Side-chain replacements in an antibody Fv modelled against FlbT

The target is the flagellar biosynthesis repressor FlbT from Rhodospirillales.

Target sequence: MPLIIDLKPGEKLIINGAVLENASSNTKVRVLNDCSILRQKEILSDDDSVTPASRVYFALQCAYIFPSKRAEYLRMYSHYLDSYVMACPSAAILATEISEAVAEGHYYKALKSTRHLLDHENKVLGLLQHAAEAEVEAEAEAEAGVEAGAGGEEPGAAEE

Starting Fv, with VH and VL each numbered sequentially: VH: EVQLVESGGGLVQPGGSLRLSCAASGFIGFWDKLHWVRQAPGKGLEWVSAIWVYIPMTYYADSVKGRFTISRDNSKNTLYLQMNSLRAEDTAVYYCARSSELEDSYSNAIDVWGQGTLVTVSS VL: DIQMTQSPSSLSASVGDRVTITCQASQDINDWFNWYQQKPGKAPKLLIYDATSLQTGVPSRFSGSGSGTDFTFTISSLQPEDIATYYCQQNFDTPWTFGQGTKVEIK

Folding the sequences together gives this model.
């Protein structure tokens, strides 16, 4: 099926590394043959520096989009990826997949693979948060049990 | 909560040069632009120049083309305006500004302004 | 270049009055149009973007309407703190251009 892309005024589309912007009213673009496409929502902003995996993605997307600065962004990408793997060795296989694509000059493929690094990071952060919440709840239950036992003089209440 | 602080204004003779700086703090988005907008004493606002934060493109008003150069230091998040061959009509308060894609919009509106720095070109 | 013609150049109104300012673009600019407020001695402040969208933190008495070439800015009930010069501005094409301003005063 032919791909049809709707673009709002000012919305960007990246085709084979070139950045296009709709400078007029709502429009449709029909893609007639195979190409590498990124939608504006697939471009990460430097929103904050909270997530190390997003720094990898950000550097790599800039290397993809800006050939004249590619060497600079690839140096940033390498630094952030190495740092990520040092902190999270379980990502070593994902990092190898990404760096192999980069070494072959397949930056679009590398970006798609880097989305799995973002997913890995979310999983790791989610697991750490759940473990911390479980510890807080266990401590609160232990204190409530002690306070309930110590406060068992509530009038007429058969507690636990 | 982007903040912009200009510096480098002052008194300069016609034909002279001056470099303005703008220190940006806070979040700067991928599709943001940074601008210089000036206001002559008692007059309205005049857009001077813009640069995309990440795209390597710059824009100038005709009145300053060839004399002014906008640039950005990515490592320091600092915007510059190099002003050469200054004329009396360049006398103005120069504002640093950021334009951004706002909520539910892909157009790029100026939503943050610095306090301005005064440039006076006088003999 | 896209010219922005703002009207009136100045006005005086009483507290509580409805104030209307118009701006006309020399060509169709869709909704790539903004309103700014500048109080004396201060930097401009964005009030309305995309012709009709109210910026976060801006009081609801401010509103904008229009599209294409004709745009209107309204203060539904003028307050003393609304003394300022108001500018329209297009961000459709470079150079970006402003209207000449409308100075709003209290009678």
């Amino acid at each position: 099926m032919p791909l049809i892309i709707d673009l709002k005024p000012g919305e960007k589309l990246i085709i084979n590394g070139a950045v296009l912007e709709n400078a007029s009213s709502n429009t449709k673009v029909r893609v007639l043959n195979d190409c590498s496409i990124l939608r504006q929502k697939e471009i990460l902003s430097d929103d904050d520096s909270v997530t190390p995996a997003s720094r990898v993605y950000f550097a790599l997307q800039c290397a993809y989009i800006f050939p004249s600065k590619r060497a600079e962004y690839l140096r940033m990408y390498s630094h952030y990826l190495d740092s990520y793997v040092m902190a999270c060795p379980s990502a070593a296989i994902l990092a190898t997949e990404i760096s192999e694509a980069v070494a072959e000059g397949h930056y679009y493929k590398a970006l798609k693979s880097t989305r799995h690094l973002l997913d890995h990071e979310n999983k790791v952060l989610g697991l750490l948060q759940h473990a911390a919440e479980a510890e807080v709840e266990a401590e609160a239950e232990a204190e409530a049990g002690v306070e309930a036992g110590a406060g068992g003089e509530e009038p007429g209440a058969a507690e636990e | 909560e982007v903040q912009l602080v200009e510096s480098g204004g002052g008194l300069v003779q016609p034909g002279g040069s001056l470099r303005l700086s703008c220190a940006a703090s806070g979040f700067i988005g991928f599709w943001d632009k940074l601008h210089w907008v000036r206001q002559a004493p008692g007059k309205g606002l005049e857009w001077v120049s813009a640069i995309w934060v990440y795209i390597p493109m710059t824009y100038y008003a005709d009145s300053v083309k060839g004399r002014f150069t906008i640039s950005r230091d990515n490592s320091k998040n600092t915007l510059y305006l190099q002003m050469n061959s200054l004329r009396a009509e360049d006398t103005a308060v120069y504002y640093c500004a950021r334009s951004s894609e706002l909520e539910d919009s892909y157009s790029n509106a100026i939503d943050v302004w610095g306090q301005g720095t005064l440039v006076t070109v006088s003999s | 270049d896209i010219q922005m013609t703002q009207s009136p150049s100045s006005l005086s109104a009483s507290v509580g009055d409805r104030v209307t300012i118009t701006c006309q673009a020399s060509q169709d600019i869709n909704d790539w149009f903004n309103w700014y407020q500048q109080k004396p001695g201060k930097a401009p402040k964005l009030l309305i973007y995309d012709a009709t969208s109210l910026q976060t933190g801006v009081p609801s008495r401010f509103s904008g309407s229009g599209s294409g070439t004709d745009f209107t800015f309204t203060i539904s009930s003028l307050q003393p703190e609304d003394i300022a010069t108001y500018y329209c501005q297009q961000n459709f094409d470079t150079p970006w251009t402003f209207g000449q301003g409308t100075k709003v005063e209290i009678k």

All structures and binding outcomes described here are computed predictions, not measurements.

1. Replacing VH Gly29 with Asn leaves the predicted affinity essentially unchanged. Glycine, in CDR-H1, only grazes Ser45 in a target loop, and asparagine does the same without finding a partner for its amide. The starting Fv remains the template, the best design so far, on which each replacement is made and against which it is judged.

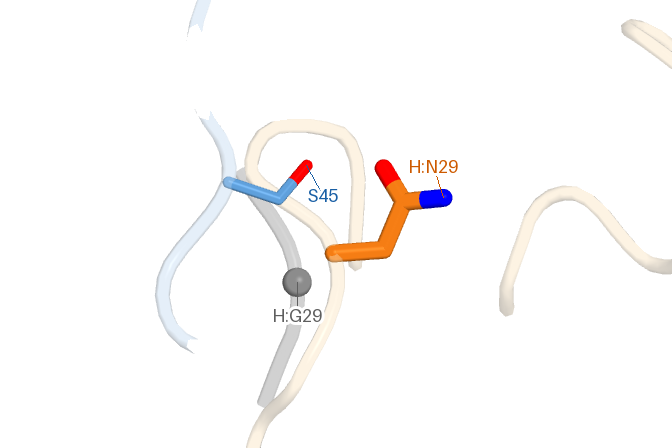
VH Gly29 to Asn beside target Ser45, with the old side chain in gray, the new one in orange and target residues in blue. These views use one predicted model apiece and draw its polar contacts as dashes; the text goes by what most predictions agree on, which may be fewer bonds.

2. VH Ile55 to Val ranks about level with the template. Both branched side chains rest on target Phe66 from CDR-H2, so the extra carbon of isoleucine appears to contribute little. VH Phe30 also reaches target Ile65, with no evident benefit. Ile55 stays.

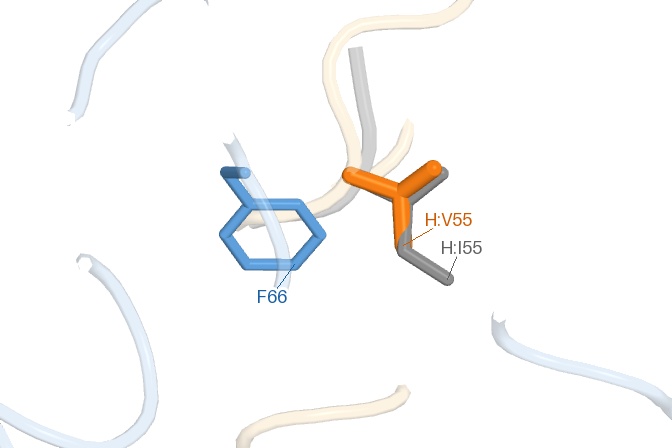
VH Ile55 to Val, shown with target Phe66.

3. The calculation favors VH Ile28 to Leu. Either isomer makes only marginal contact with target Asp46, so the contacts do not explain the gain. Moving the branch point away from the backbone may suit the conformation of CDR-H1. This design becomes the template.

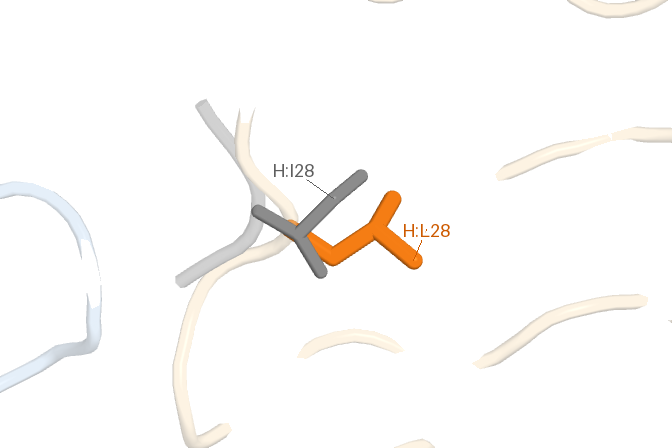
VH Ile28 to Leu, with no target residue near enough to be drawn.

4. With VH Tyr106 changed to Ile, predicted affinity decreases sharply. The CDR-H3 tyrosine lies against target Lys8, Gly10, Glu11 and Gln40, whereas isoleucine merely brushes Pro9 and Gly10. A short, branched group probably cannot cover this flat, polar surface as a ring does. New contacts of VH Phe30 with target Ile65 and VH Trp31 with target Ile14 do not compensate, and Tyr106 is kept.

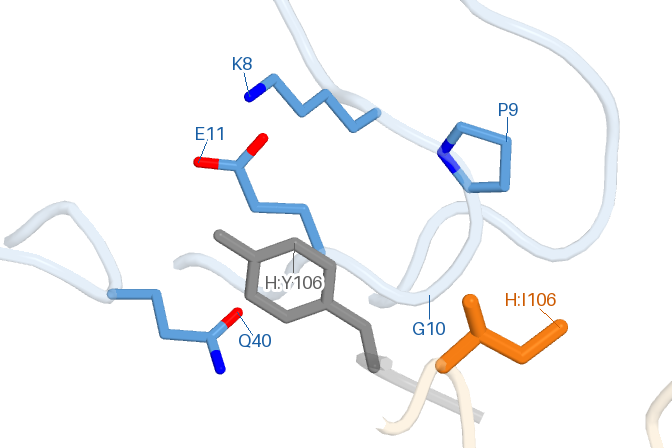
VH Tyr106 to Ile among target Lys8, Pro9, Gly10, Glu11 and Gln40.

5. VH Tyr106 to His ranks far worse than the template. Histidine settles against target Pro9 and gives up the tyrosine's contacts with Lys8, Gly10, Glu11 and Gln40. Aromatic character alone thus seems insufficient, and the size and reach of the phenol ring probably matter. The template is unchanged.

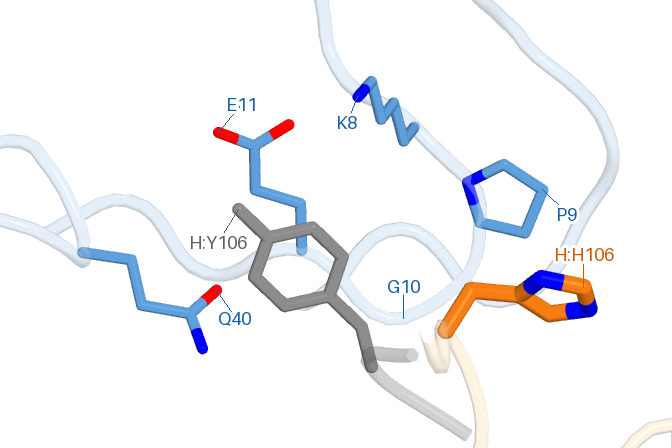
VH Tyr106 to His, with target Lys8, Pro9, Gly10, Glu11 and Gln40.

6. Predicted affinity increases when VH Ile55 is replaced by Phe. In the current template, isoleucine is only just in contact with target Phe66, while phenylalanine packs against both Phe66 and the strand residue Val19. The larger ring plausibly bridges hydrophobic groups that neither isoleucine nor valine spans. VH Phe30 also meets target Ile65, although that contact brought no gain in design 2. Phe55 is carried forward alongside Leu28.

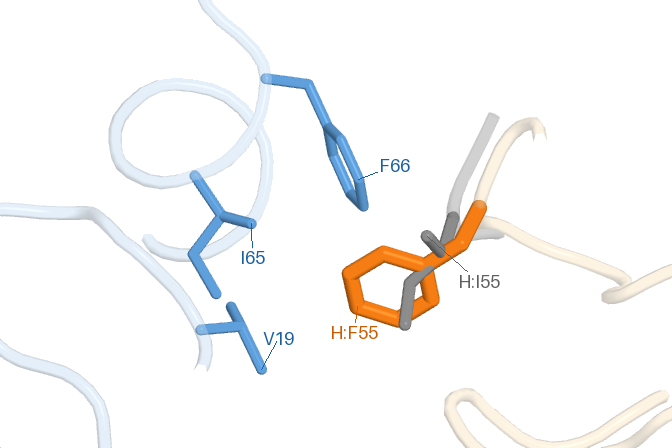
VH Ile55 to Phe near target Val19, Ile65 and Phe66.

7. VH Gly29 to Asn, made on the new template, is neither favored nor disfavored. Where glycine skims target Ser45 and Asp46, asparagine packs against Ser45 and hydrogen-bonds to the Asp47 backbone. The backbone of VH Phe30 also gains a hydrogen bond to target Asp46. These bonds may do little more than replace bonds to water, and Gly29 is retained.

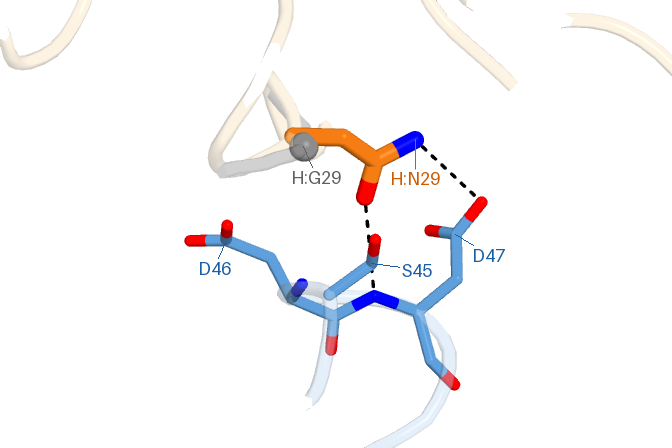
VH Gly29 to Asn alongside target Ser45, Asp46 and Asp47.

8. Changing VH Tyr106 to Arg is strongly disfavored by the calculation. Of the surface that tyrosine covers, from target Lys8, Gly10 and Glu11 across to Gln40, arginine holds only Gly10, and it forms no salt bridge with Glu11. Length in a flexible chain appears to be a poor substitute for a broad, rigid ring. The replacement is dropped.

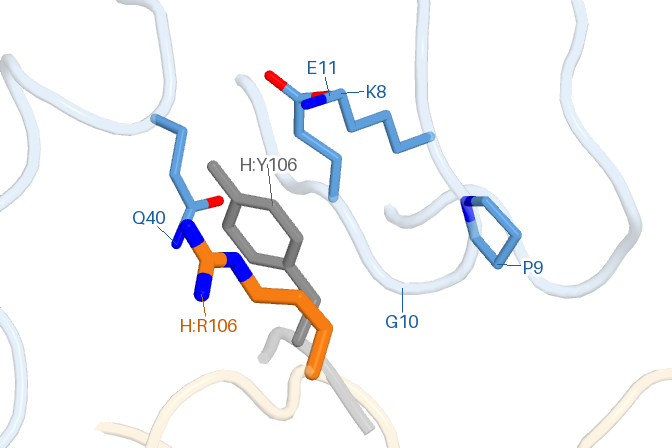
VH Tyr106 to Arg, shown with target Lys8, Pro9, Gly10, Glu11 and Gln40.

9. VL Trp32 to Met ranks better than the template. The CDR-L1 tryptophan packs against target Pro9 and Gly10, yet methionine hardly reaches Pro9, so local contact does not account for the result. Elsewhere, VH Phe30 gains a backbone-to-backbone hydrogen bond with target Ser45. One possibility is that removing the bulky indole lets the Fv seat more comfortably on the VH side. Met32 joins the template.

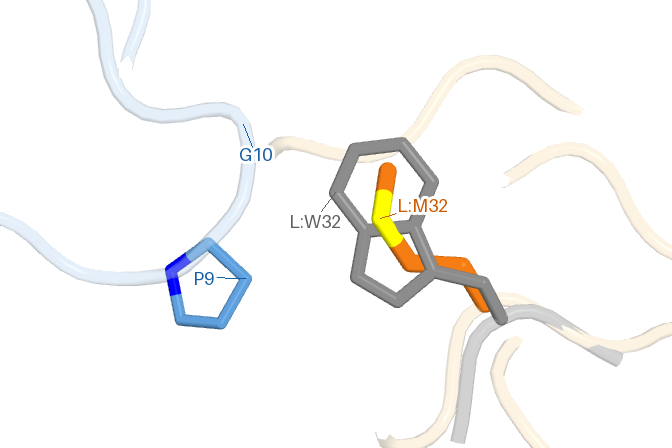
VL Trp32 to Met beside target Pro9 and Gly10.

10. Replacing VH Trp31 with His causes a large decrease in predicted affinity. Tryptophan contacts target Val19, Ile43 and Ser45 together with the long side chains of Lys12 and Gln40. The histidine variant yields no reliable model of the complex, so its contacts cannot be assigned. The indole is probably an anchor that a smaller, more polar ring cannot supply, and it is retained.

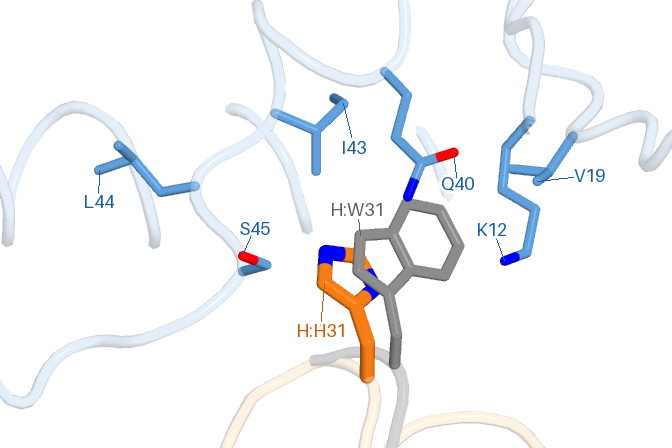
VH Trp31 to His, overlaid on the template's pose, with target Lys12, Val19, Gln40, Ile43, Leu44 and Ser45.

11. On the template containing VL Met32, VH Tyr106 to Arg ranks worse. Arginine now lies along target Lys8 and Glu11 and hydrogen-bonds to the Pro9 backbone, but lacks the tyrosine's contacts with Gly10 and Gln40. VL Met32 packs against target Pro9, while the bond between the VH Phe30 and target Ser45 backbones is lost. The penalty is milder than in design 8, but every substitute tried loses Gln40, suggesting that the full span of tyrosine matters. Tyr106 stays.

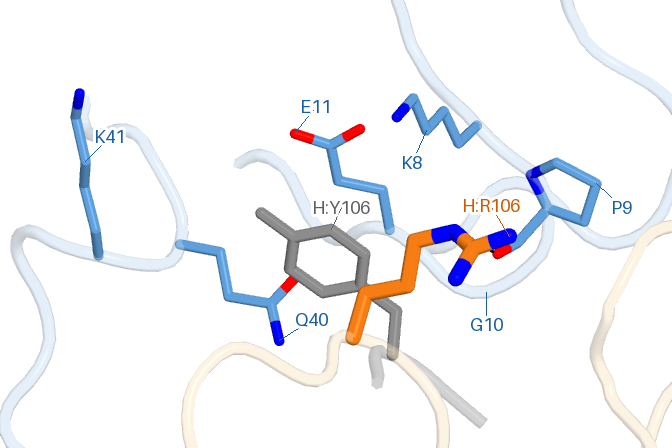
VH Tyr106 to Arg among target Lys8, Pro9, Gly10, Glu11, Gln40 and Lys41.

12. VH Phe55 to Met is heavily disfavored. Methionine touches the same target residues, Val19 and Phe66, so the identity of the partners does not explain the drop. Target Ser45 loses its backbone bond with VH Phe30 and its packing with VH Trp31, while VH Tyr54 gains a hydrogen bond to target Asp46 and VL Met32 packs against target Pro9. Taken with the isoleucine and valine results, this suggests a need for a rigid aromatic face beyond simple hydrophobicity. The template keeps Phe55.

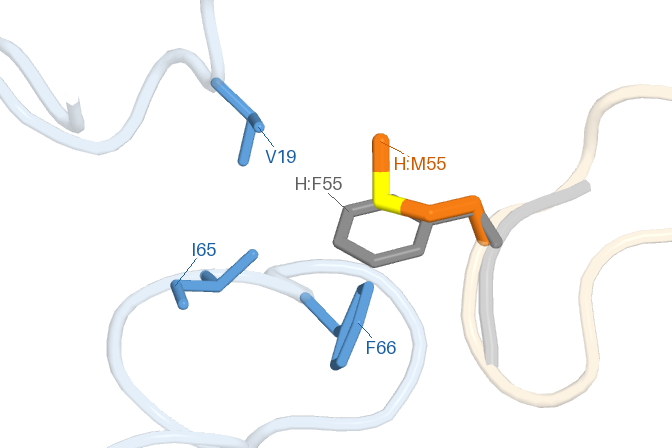
VH Phe55 to Met near target Val19, Ile65 and Phe66.

13. Predicted affinity decreases with VH Tyr54 to Arg. Tyrosine lies on target Phe58 and Cys62, both in a helix, and on Phe66 just beyond it. Arginine keeps Phe58 and adds a salt bridge to target Asp46 and a hydrogen bond to Tyr73, but leaves Cys62 and Phe66. The VH Phe30 backbone bond and VH Trp31 packing at target Ser45 also disappear. The polar gains apparently fail to repay these losses, and the replacement is not adopted.

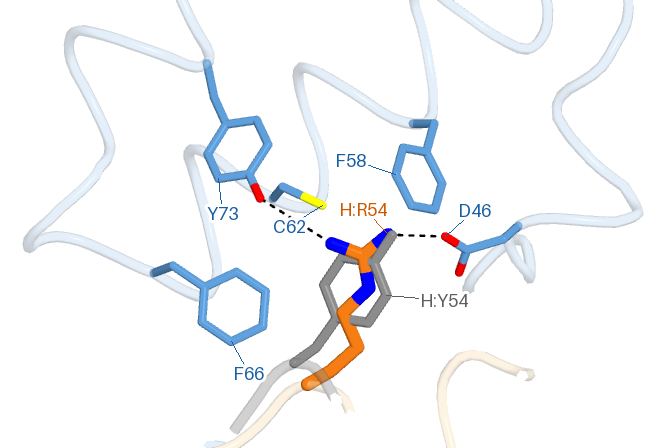
VH Tyr54 to Arg with target Asp46, Phe58, Cys62, Phe66 and Tyr73.

14. VL Phe92 to Leu makes no appreciable difference to the ranking. The CDR-L3 phenylalanine has only glancing contact with target Ala23 and Ser24, and leucine with Ala23, as expected of a peripheral position. VH Phe27 loses its packing on target Asp47 and VH Trp31 on target Ser45, apparently at little cost. Phe92 remains in the template.

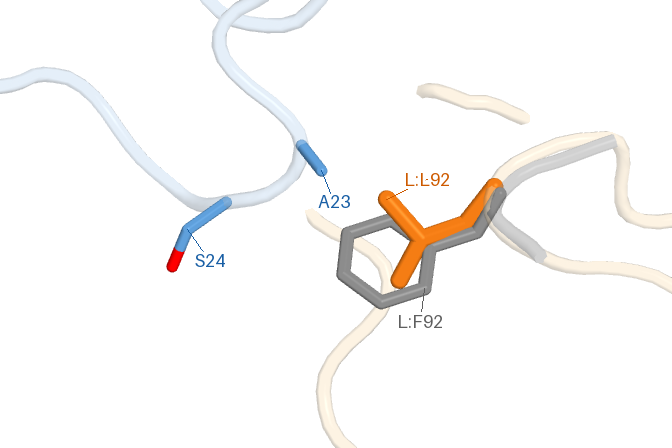
VL Phe92 to Leu beside target Ala23 and Ser24.

15. The calculation disfavors VH Trp52 to Ser. Tryptophan only lightly touches target Lys12 and Glu21, and serine makes no persistent contact. Other positions suffer: VH Phe27 leaves target Asp47, VH Trp31 leaves target Ser45, and the VH Phe30 backbone trades its bond to the Ser45 backbone for another hydrogen bond to that residue. Trp52 may therefore act mainly by supporting the neighboring binder loops, and it is kept.

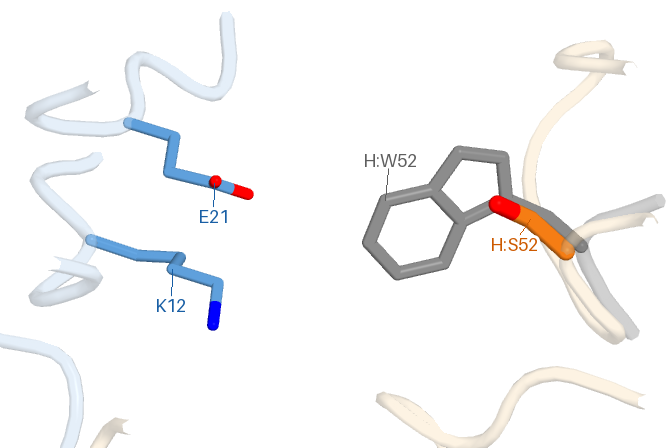
VH Trp52 to Ser, shown with target Lys12 and Glu21.

16. VH Phe27 to Tyr ranks about the same as the template. Phenylalanine packs against target Asp47, whereas tyrosine sits loosely by Asp46 and Asp47 with no hydrogen bond from its hydroxyl. This acidic edge seems indifferent to the choice of ring, and Phe27 stays.

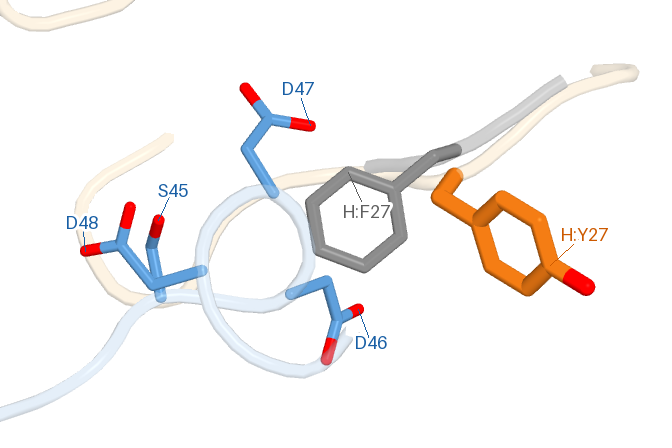
VH Phe27 to Tyr alongside target Ser45, Asp46, Asp47 and Asp48.

The best design overall is design 9, which carries VH Ile28 to Leu, VH Ile55 to Phe and VL Trp32 to Met. It ranks far better than the starting Fv, and its interface is predicted with confidence.

Final sequence: VH: EVQLVESGGGLVQPGGSLRLSCAASGFLGFWDKLHWVRQAPGKGLEWVSAIWVYFPMTYYADSVKGRFTISRDNSKNTLYLQMNSLRAEDTAVYYCARSSELEDSYSNAIDVWGQGTLVTVSS VL: DIQMTQSPSSLSASVGDRVTITCQASQDINDMFNWYQQKPGKAPKLLIYDATSLQTGVPSRFSGSGSGTDFTFTISSLQPEDIATYYCQQNFDTPWTFGQGTKVEIK

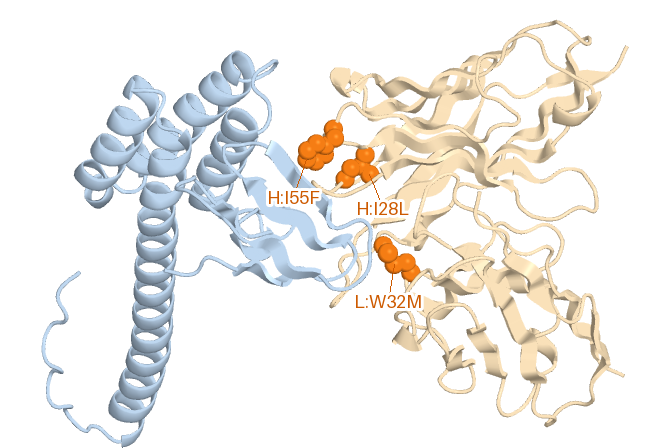
The final complex, with FlbT in pale blue, the Fv in pale orange and side chains that differ from the start as orange spheres.

Against FlbT, the predictions favor an interface carried by large aromatic side chains on VH. Trp31 covers the patch around target Lys12, Val19, Gln40 and Ile43, Phe55 bridges target Val19 and Phe66, and Tyr54 lies on target Phe58, Cys62 and Phe66. On the more polar surface of target Lys8, Gly10, Glu11 and Gln40, VH Tyr106 is preferred to every alternative tried. Two further residues look important in the model but were never varied. VH Phe30 packs against target Ile43, Ser45, Phe58, Cys62, Ile65 and Phe66, and VH Glu101 forms a salt bridge with target Lys12 and a hydrogen bond with Gln40.

Around this core, the calculation prefers Leu at VH 28, Trp at VH 52 and the slimmer Met at VL 32, although none makes much direct contact. The replacements tried at VH 27, VH 29 and VL 92 have little effect. The predictions argue against exchanging the central rings for smaller, flexible or charged side chains, and against giving up their packing for an added hydrogen bond or salt bridge.